# Nanobody mutations against a Streptomyces Clp R domain

The target was a Clp R domain-containing protein from Streptomyces, possibly a single domain of it: MRELEPQAVRLLNLAQEVCRVRHGRVVAPQDLVFAYVVRQLTPPDESPGYAAQDSASPEHVLLGPEIHAVLTLETDEPVVLGELVDLAAAHCKELIGYLGIE

The starting nanobody, numbered sequentially along its chain: QVQLVESGGGLVQPGGSLRLSCAASGITGEVIRSGWYRQAPGKQRELVARSGAFSGPEYADSVKGRFTISRDNDKSTVYLQMNSLKPEDTAVYYCNIRYLDPDGSPLYDSWGQGTQVTVSS

Predicted structure:
Amino acid sequence: MRELEPQAVRLLNLAQEVCRVRHGRVVAPQDLVFAYVVRQLTPPDESPGYAAQDSASPEHVLLGPEIHAVLTLETDEPVVLGELVDLAAAHCKELIGYLGIE
Amino acid sequence: QVQLVESGGGLVQPGGSLRLSCAASGITGEVIRSGWYRQAPGKQRELVARSGAFSGPEYADSVKGRFTISRDNDKSTVYLQMNSLKPEDTAVYYCNIRYLDPDGSPLYDSWGQGTQVTVSS
């Protein structure tokens, strides 16, 4: 599994919360899109402690195959925020267009 | 079969410019990120510039303001414009393209063979 840089960890944790709010069990690319939108609305100096818990939590939310492909890619580079966003945008072009995100 | 061919390297004097090209062929899925990396003798490979399909370009601090990454979607070609070249830019430059499988689940990394850039003082 690749290491994630702090901003990528925060985005992924937020995407898990988005998934939980919609009562999903599997984090999908659209969860990353909405997590990114929510992140853009949060002041950058806010403490990220609200969802910074260990991924070993028994919250019963699994990472979907699209996100898993990023985490298992054969590279020594850490996962950065932009990589998750680019993945989500590629899978969610219609949603991205609808939301007007640039 | 995916192939990446870099070109545009060579010998240049300090202060000069070069434009590297990376021609990609055989890619059947969507390209989500592209990048240029370099490796000088005795050093680890380092990121020079990268750009995502959605995220904007990122540059190593050592090249900001001098190098520009761009692409031509019609030709699946990625470029690196290198201006104000310095001897410390001497390295083999590699193109990297990250793309989805046509089915959208697997993610692949492809690398070129490299092109030598030498900036002699």
């Amino acid at each position: 599994m690749r290491e994630l840089e702090p901003q990528a960890v925060r985005l992924l944790n937020l995407a898990q919360e988005v998934c939980r709010v919609r009562h999903g069990r599997v984090v999908a690319p659209q969860d990353l899109v909405f997590a990114y939108v929510v992140r853009q609305l949060t002041p950058p100096d806010e403490s990220p402690g609200y969802a910074a818990q260990d991924s070993a939590s028994p919250e019963h939310v699994l990472l979907g195959p699209e996100i898993h492909a990023v985490l298992t890619l054969e590279t020594d580079e850490p996962v950065v925020l932009g990589e998750l966003v680019d993945l989500a945008a590629a899978h969610c072009k219609e949603l991205i267009g609808y939301l007007g995100i640039e | 079969q995916v192939q990446l061919v870099e070109s545009g390297g060579g010998l240049v004097q300090p202060g000069g410019s070069l434009r590297l090209s990376c021609a990609a062929s055989g890619i059947t899925g969507e390209v989500i990120r592209s990048g240029w990396y370099r490796q000088a003798p005795g050093k680890q490979r380092e990121l020079v510039a990268r750009s995502g399909a959605f995220s904007g370009p990122e540059y190593a601090d050592s090249v900001k303001g001098r190098f520009t990454i761009s692409r031509d979607n019609d030709k699946s070609t990625v470029y690196l414009q290198m201006n104000s070249l310095k001897p410390e830019d001497t390295a083999v430059y590699y193109c990297n393209i990250r793309y989805l499988d046509p089915d959208g689940s697997p993610l692949y990394d492809s690398w070129g063979q490299g092109t030598q850039v030498t900036v002699s003082s």

All structures and binding effects described here were computed, and none was measured.

## CDR1 and CDR2 along the target's D86 helix

The first step, I32P in CDR1, ranked far lower than the start. I32 had rested against target L87, and the variant could not be placed reliably on the target. Proline lacks a backbone NH and restricts the chain, so it may have distorted the loop.

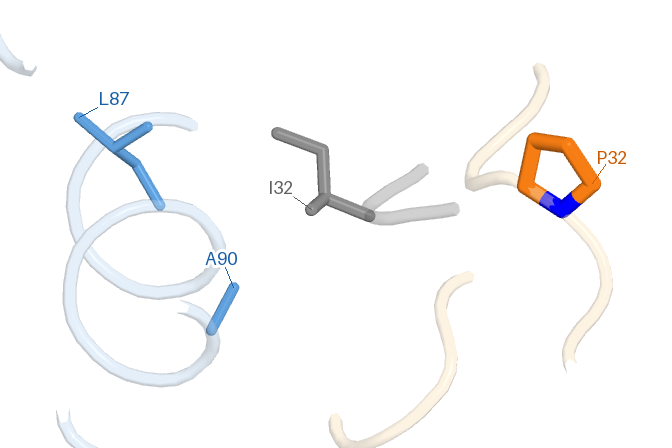
I32P overlaid on the earlier pose near target L87 and A90, with the old side chain gray, the new one orange and target residues blue. Throughout, dashed lines are the polar contacts of just the one model drawn; the discussion ignores those that don't recur across predictions.

With A53L in CDR2 and S105T in CDR3, predicted binding was stronger, and the pair entered the running best. A53 had only grazed target D86, whereas L53 hydrogen-bonded to it through the backbone and leaned on target A90. T105 firmed up a marginal contact with target P65. Both added nonpolar surface, and either could have supplied the gain.

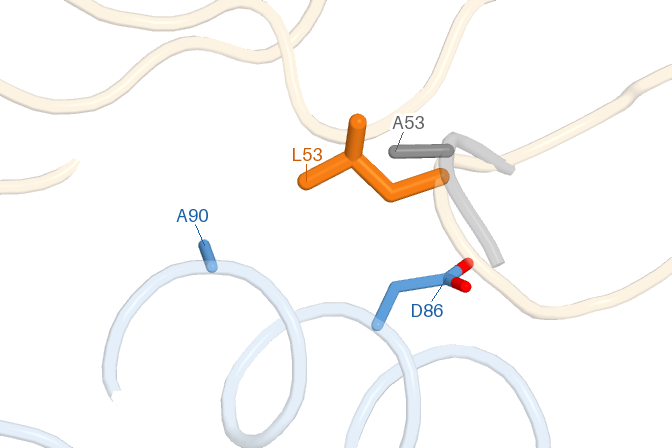
A53L beside target D86 and A90.

R33N in CDR1 with L107I in CDR3 was predicted to be deleterious. R33 had formed a salt bridge with target D86, lain against E83 and hydrogen-bonded to the G82 backbone; the short, neutral asparagine hardly reached D86. Binder R50 also lost its salt bridge to target E77. I107 kept target A69 and V70 and added L73, making the arginine's loss the likelier cause.

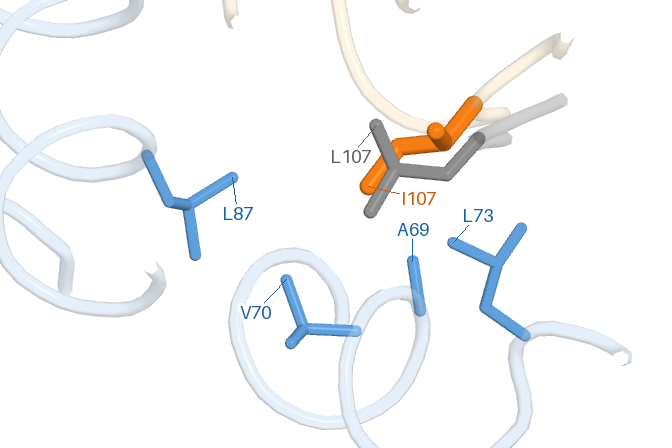
L107I among target A69, V70, L73 and L87.

The predicted effect of S55L in CDR2 with R98M in CDR3 was neutral, and neither was kept. L55 gave up serine's side-chain hydrogen bond to target D86 but retained the backbone one and reached V85. M98 still touched target E83, without arginine's salt bridge or its proximity to the like-charged target R2. Gains and losses may have cancelled.

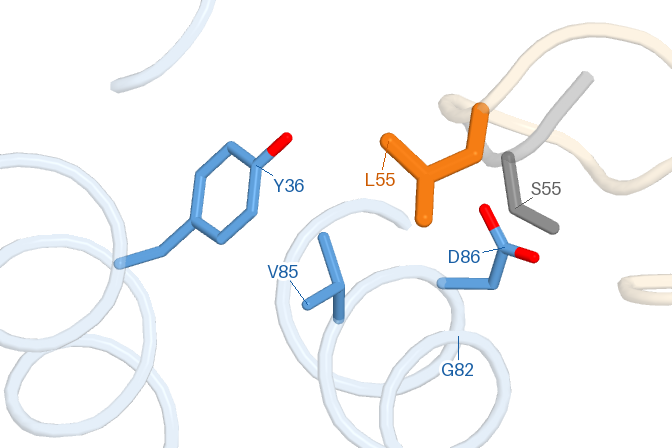
S55L with target Y36, G82, V85 and D86.

S55N alone weakened predicted binding. Asparagine hydrogen-bonded to the target's G82 backbone, but neither its side chain nor its backbone bonded to D86. Since the leucine variant had kept the backbone bond, that link may have been the more important one.

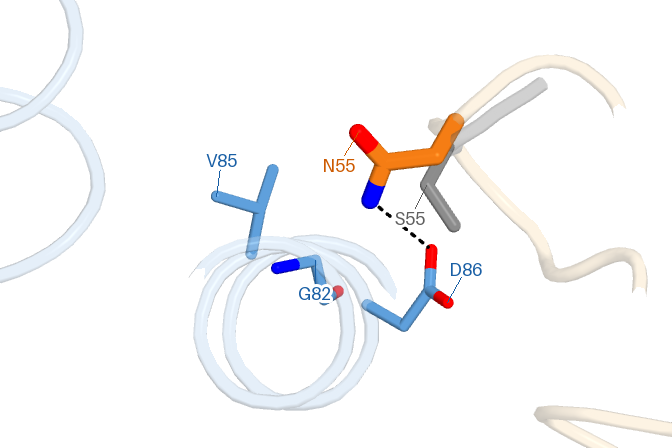
S55N near target G82, V85 and D86.

F54M in CDR2 together with L100Y in CDR3 ranked lower. F54 had covered a largely hydrophobic target patch of Y36, V85, A89, I96 and I101, plus E102. The slimmer methionine lost Y36 and E102, while Y100 simply touched target H91 as leucine had. Reduced coverage was a plausible cause, though neither mutation was isolated.

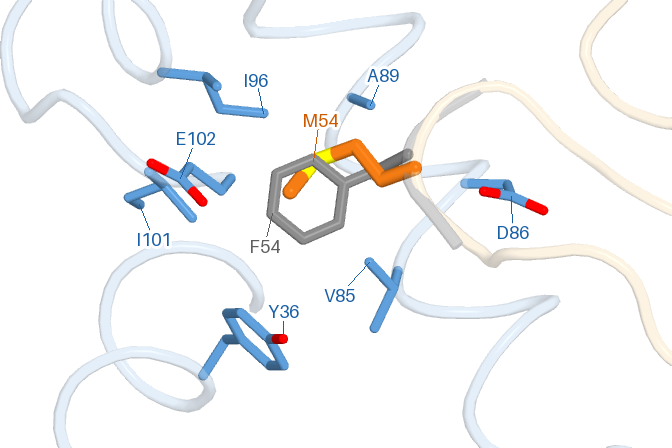
F54M against target Y36, V85, A89, I96 and I101.

## The target's L73 loop and neighboring helices

D109Q in CDR3 was predicted to be beneficial and joined the running best. Glutamine kept aspartate's contact with target L73 and added a hydrogen bond to the E74 backbone. Its longer amide can donate such a bond, and removing a negative charge near this acidic loop probably helped too. Binder I32, R50 and L107 also picked up contacts with target L87, V80 and L73, respectively.

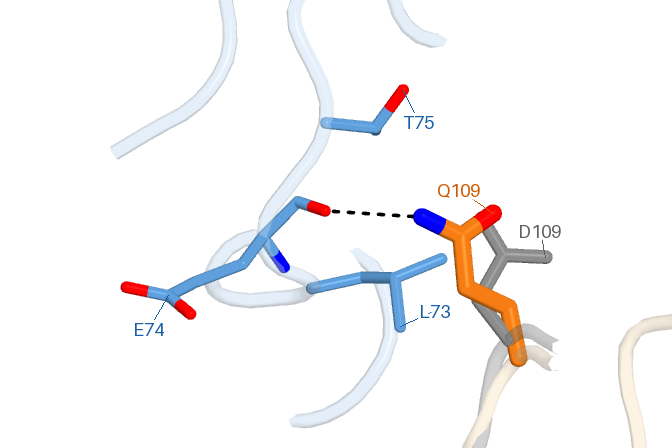
D109Q beside target L73, E74 and T75.

Predicted binding became much weaker with R33Q and F54Y. Q33 still hydrogen-bonded to target D86, but lost the salt bridge and the bond to the G82 backbone. Y54 withdrew from target Y36, V85 and I101, perhaps because its hydroxyl suited that nonpolar surface poorly. Either loss, or both, could have been responsible.

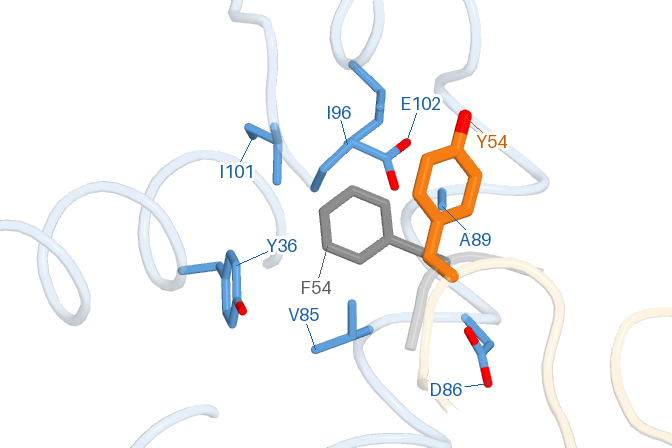
F54Y with target Y36, V85, A89, I96 and I101.

The CDR3 pair L100P and L107T was predicted to be harmful. L100 had leaned on target H91, but proline held no lasting contact. The smaller, more polar T107 kept target A69 and L73 while losing V70. A new hydrogen bond from binder T105 to target H91 apparently did not compensate.

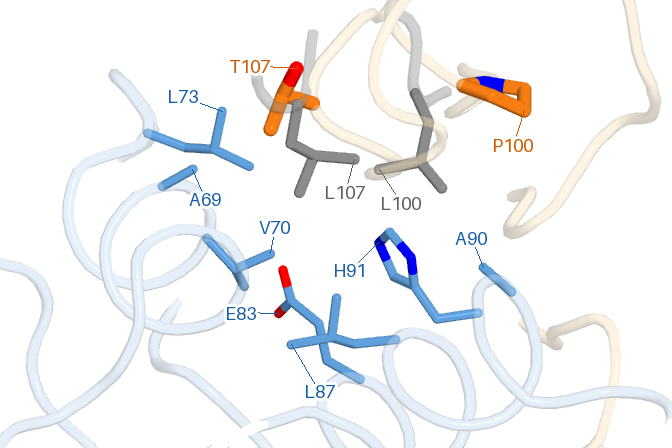
L107T and L100P near target A69, V70, L73 and H91.

On its own, L107V also ranked lower. Like threonine, valine touched target A69 and L73 but missed V70, and binder I32 slipped off target L87. Because valine is nonpolar, this suggested that position 107 needed reach as well as hydrophobicity.

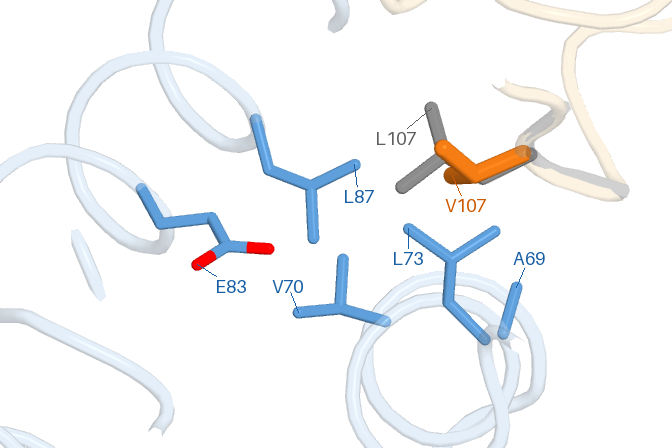
L107V facing target A69, V70 and L73.

Combining R98S with L107V had a strongly negative predicted effect. R98 had formed salt bridges with target E77 and E83 and lain against L73; serine made no persistent contact, and V107 now only brushed L73. The drop exceeded that of L107V alone, implicating R98S. Given the earlier neutral result with methionine, length may have mattered at least as much as charge.

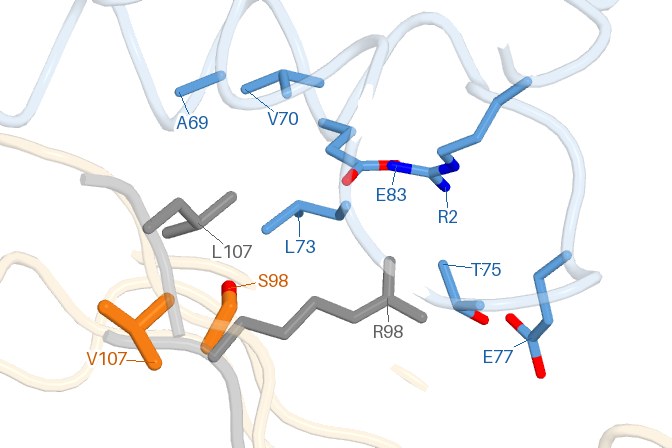
R98S and L107V near target L73, E77 and E83.

## Around target G82, E83 and D86

G52Y with S55K, both in CDR2, ranked far lower. G52 had sat just within reach of target D86, and S55 had hydrogen-bonded to it. The variant gave no trustworthy binding arrangement, so contacts could not explain the result, although two large side chains might have crowded this close approach.

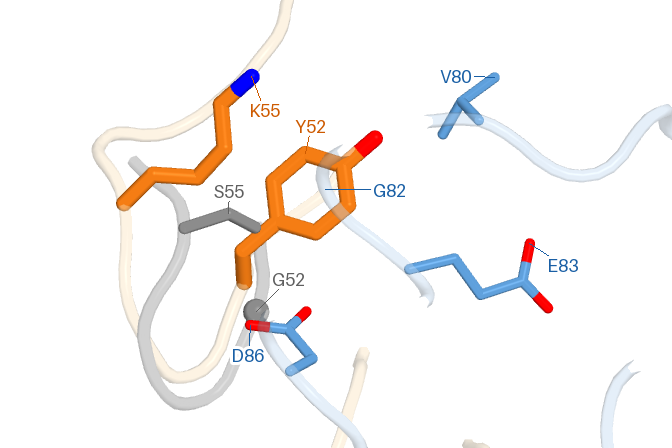
G52Y and S55K with target V80, G82, E83 and D86.

I32L with R98G was predicted to be highly deleterious. L32 kept target L87 and added D86, but G98 lost the salt bridges to target E77 and E83 and the contact with L73. Binder F54 also left target Y36 and V85. As with serine, shortening residue 98 looked the likelier cause.

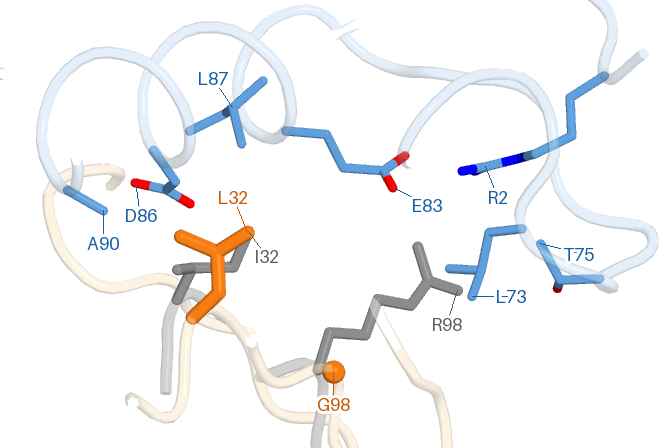
R98G and I32L near target L73, E83, D86 and L87.

For S55G in CDR2 plus G104E in CDR3, predicted binding was far weaker. G55 lost serine's hold on target G82 and D86, and E104 lost glycine's backbone hydrogen bond to target H91. Binder R33 also gave up its bond to the target's G82 backbone. With both sites disengaged, the cost could not be apportioned.

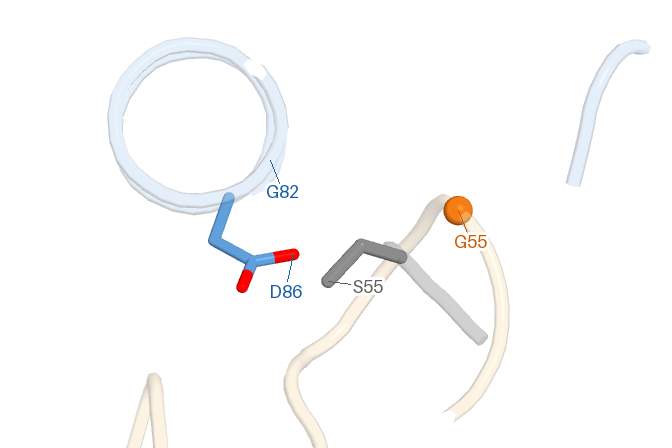
S55G beside target G82 and D86.

## The CDR3 tip and the helix around target A90

D101N and P106T in CDR3 were predicted to be helpful and were carried into the running best. Position 101 had no stable target contact before or after, and position 106 only skimmed target A69 in both designs. Binder L100 shifted from target H91 to L87. The contacts did not explain the gain well; less negative charge near an acidic target, or a more adaptable loop, might have contributed.

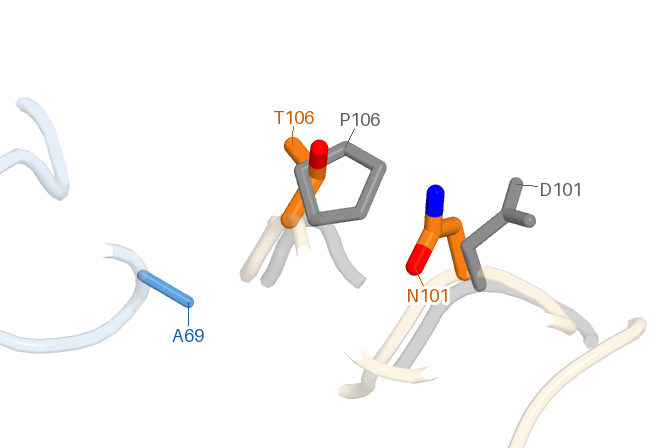
P106T and D101N, shown with target A69.

F54P with T106V had a negative predicted effect. P54 touched target V85, A89 and I101, but lost I96 and the backbone hydrogen bond to D86, which proline cannot donate. Binder L53 also came away from target A89 and A90. V106 remained as peripheral as threonine, so the CDR2 disruption seemed the better explanation.

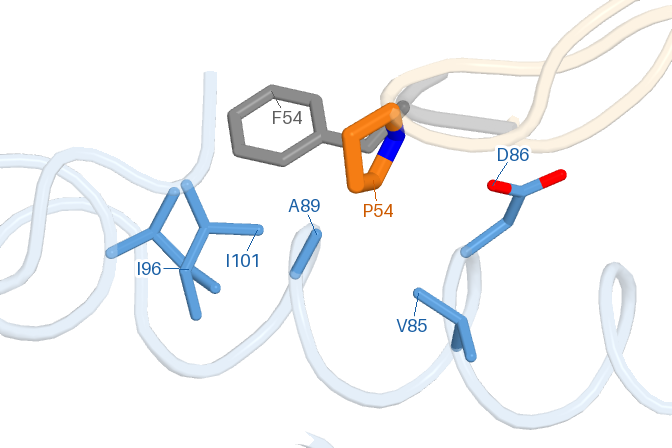
F54P among target V85, D86, A89, I96 and I101.

The single mutation G104N ranked lower. Asparagine rested against target H91 instead of making glycine's backbone hydrogen bond to it, and binder T105 lost target P65. Glutamate had lost the same bond, suggesting that the loop relied on glycine's conformational freedom.

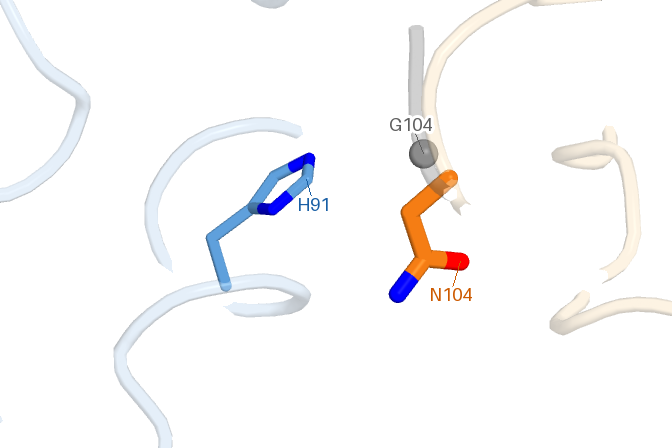
G104N next to target H91.

E30P in CDR1 with F54L in CDR2 was predicted to be harmless but offered no gain, so the running best stood. P30 lost glutamate's salt bridge to target K93 and most of its contact with A90. L54 kept the backbone bond to target D86 and the contact with A89, trading I96 for Y36, V85, I101 and E102. That spread may have offset the lost salt bridge.

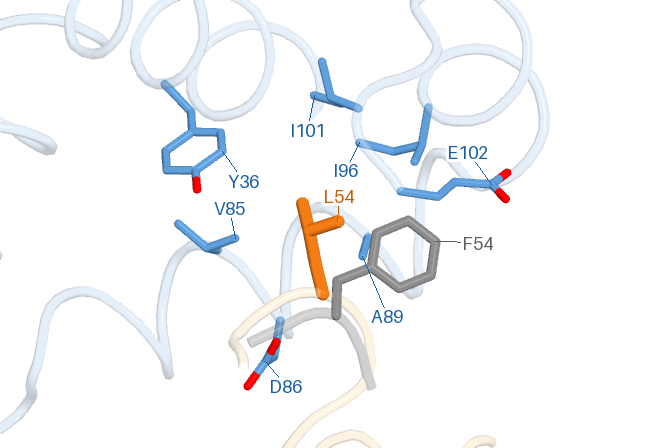
F54L against target Y36, V85, A89, I101 and E102.

## The interface as a whole

The best design carried A53L, D101N, S105T, P106T and D109Q. It ranked far higher than the start, and its interface was modelled with confidence: QVQLVESGGGLVQPGGSLRLSCAASGITGEVIRSGWYRQAPGKQRELVARSGLFSGPEYADSVKGRFTISRDNDKSTVYLQMNSLKPEDTAVYYCNIRYLNPDGTTLYQSWGQGTQVTVSS

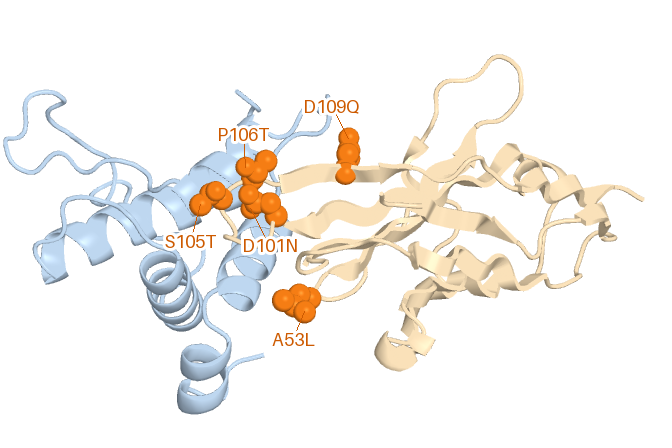
The final complex, with the target pale blue, the binder pale orange and side chains that differ from the start as orange spheres.

The predictions favored a binder that gripped the target's D86 helix with both polar and nonpolar groups. Binder R33 supplied the salt bridge to D86, while the backbone of residues 53 to 55 and the S55 hydroxyl supplied hydrogen bonds. Nonpolar side chains at binder positions 32, 53, 54 and 100 covered target L87, A89, A90 and I96, with phenylalanine or possibly leucine suiting position 54.

Toward the target's acidic E77 and E83, the predictions favored a long side chain at binder position 98, with arginine retained, while binder Y37 and R50 also engaged E77. Elsewhere in CDR3 they favored glycine at 104 for the bond to target H91, a leucine-sized residue at 107 to span target A69, V70 and L73, and glutamine at 109 to reach the target's E74 backbone.

The changes to avoid, on these predictions, were proline at binder position 32, shorter side chains at 107 and any loss of the CDR2 backbone bonds to target D86. Replacing R33, truncating R98, putting proline at 54 or 100 and adding bulk at 52 also appeared unfavorable, though each was seen only alongside another mutation.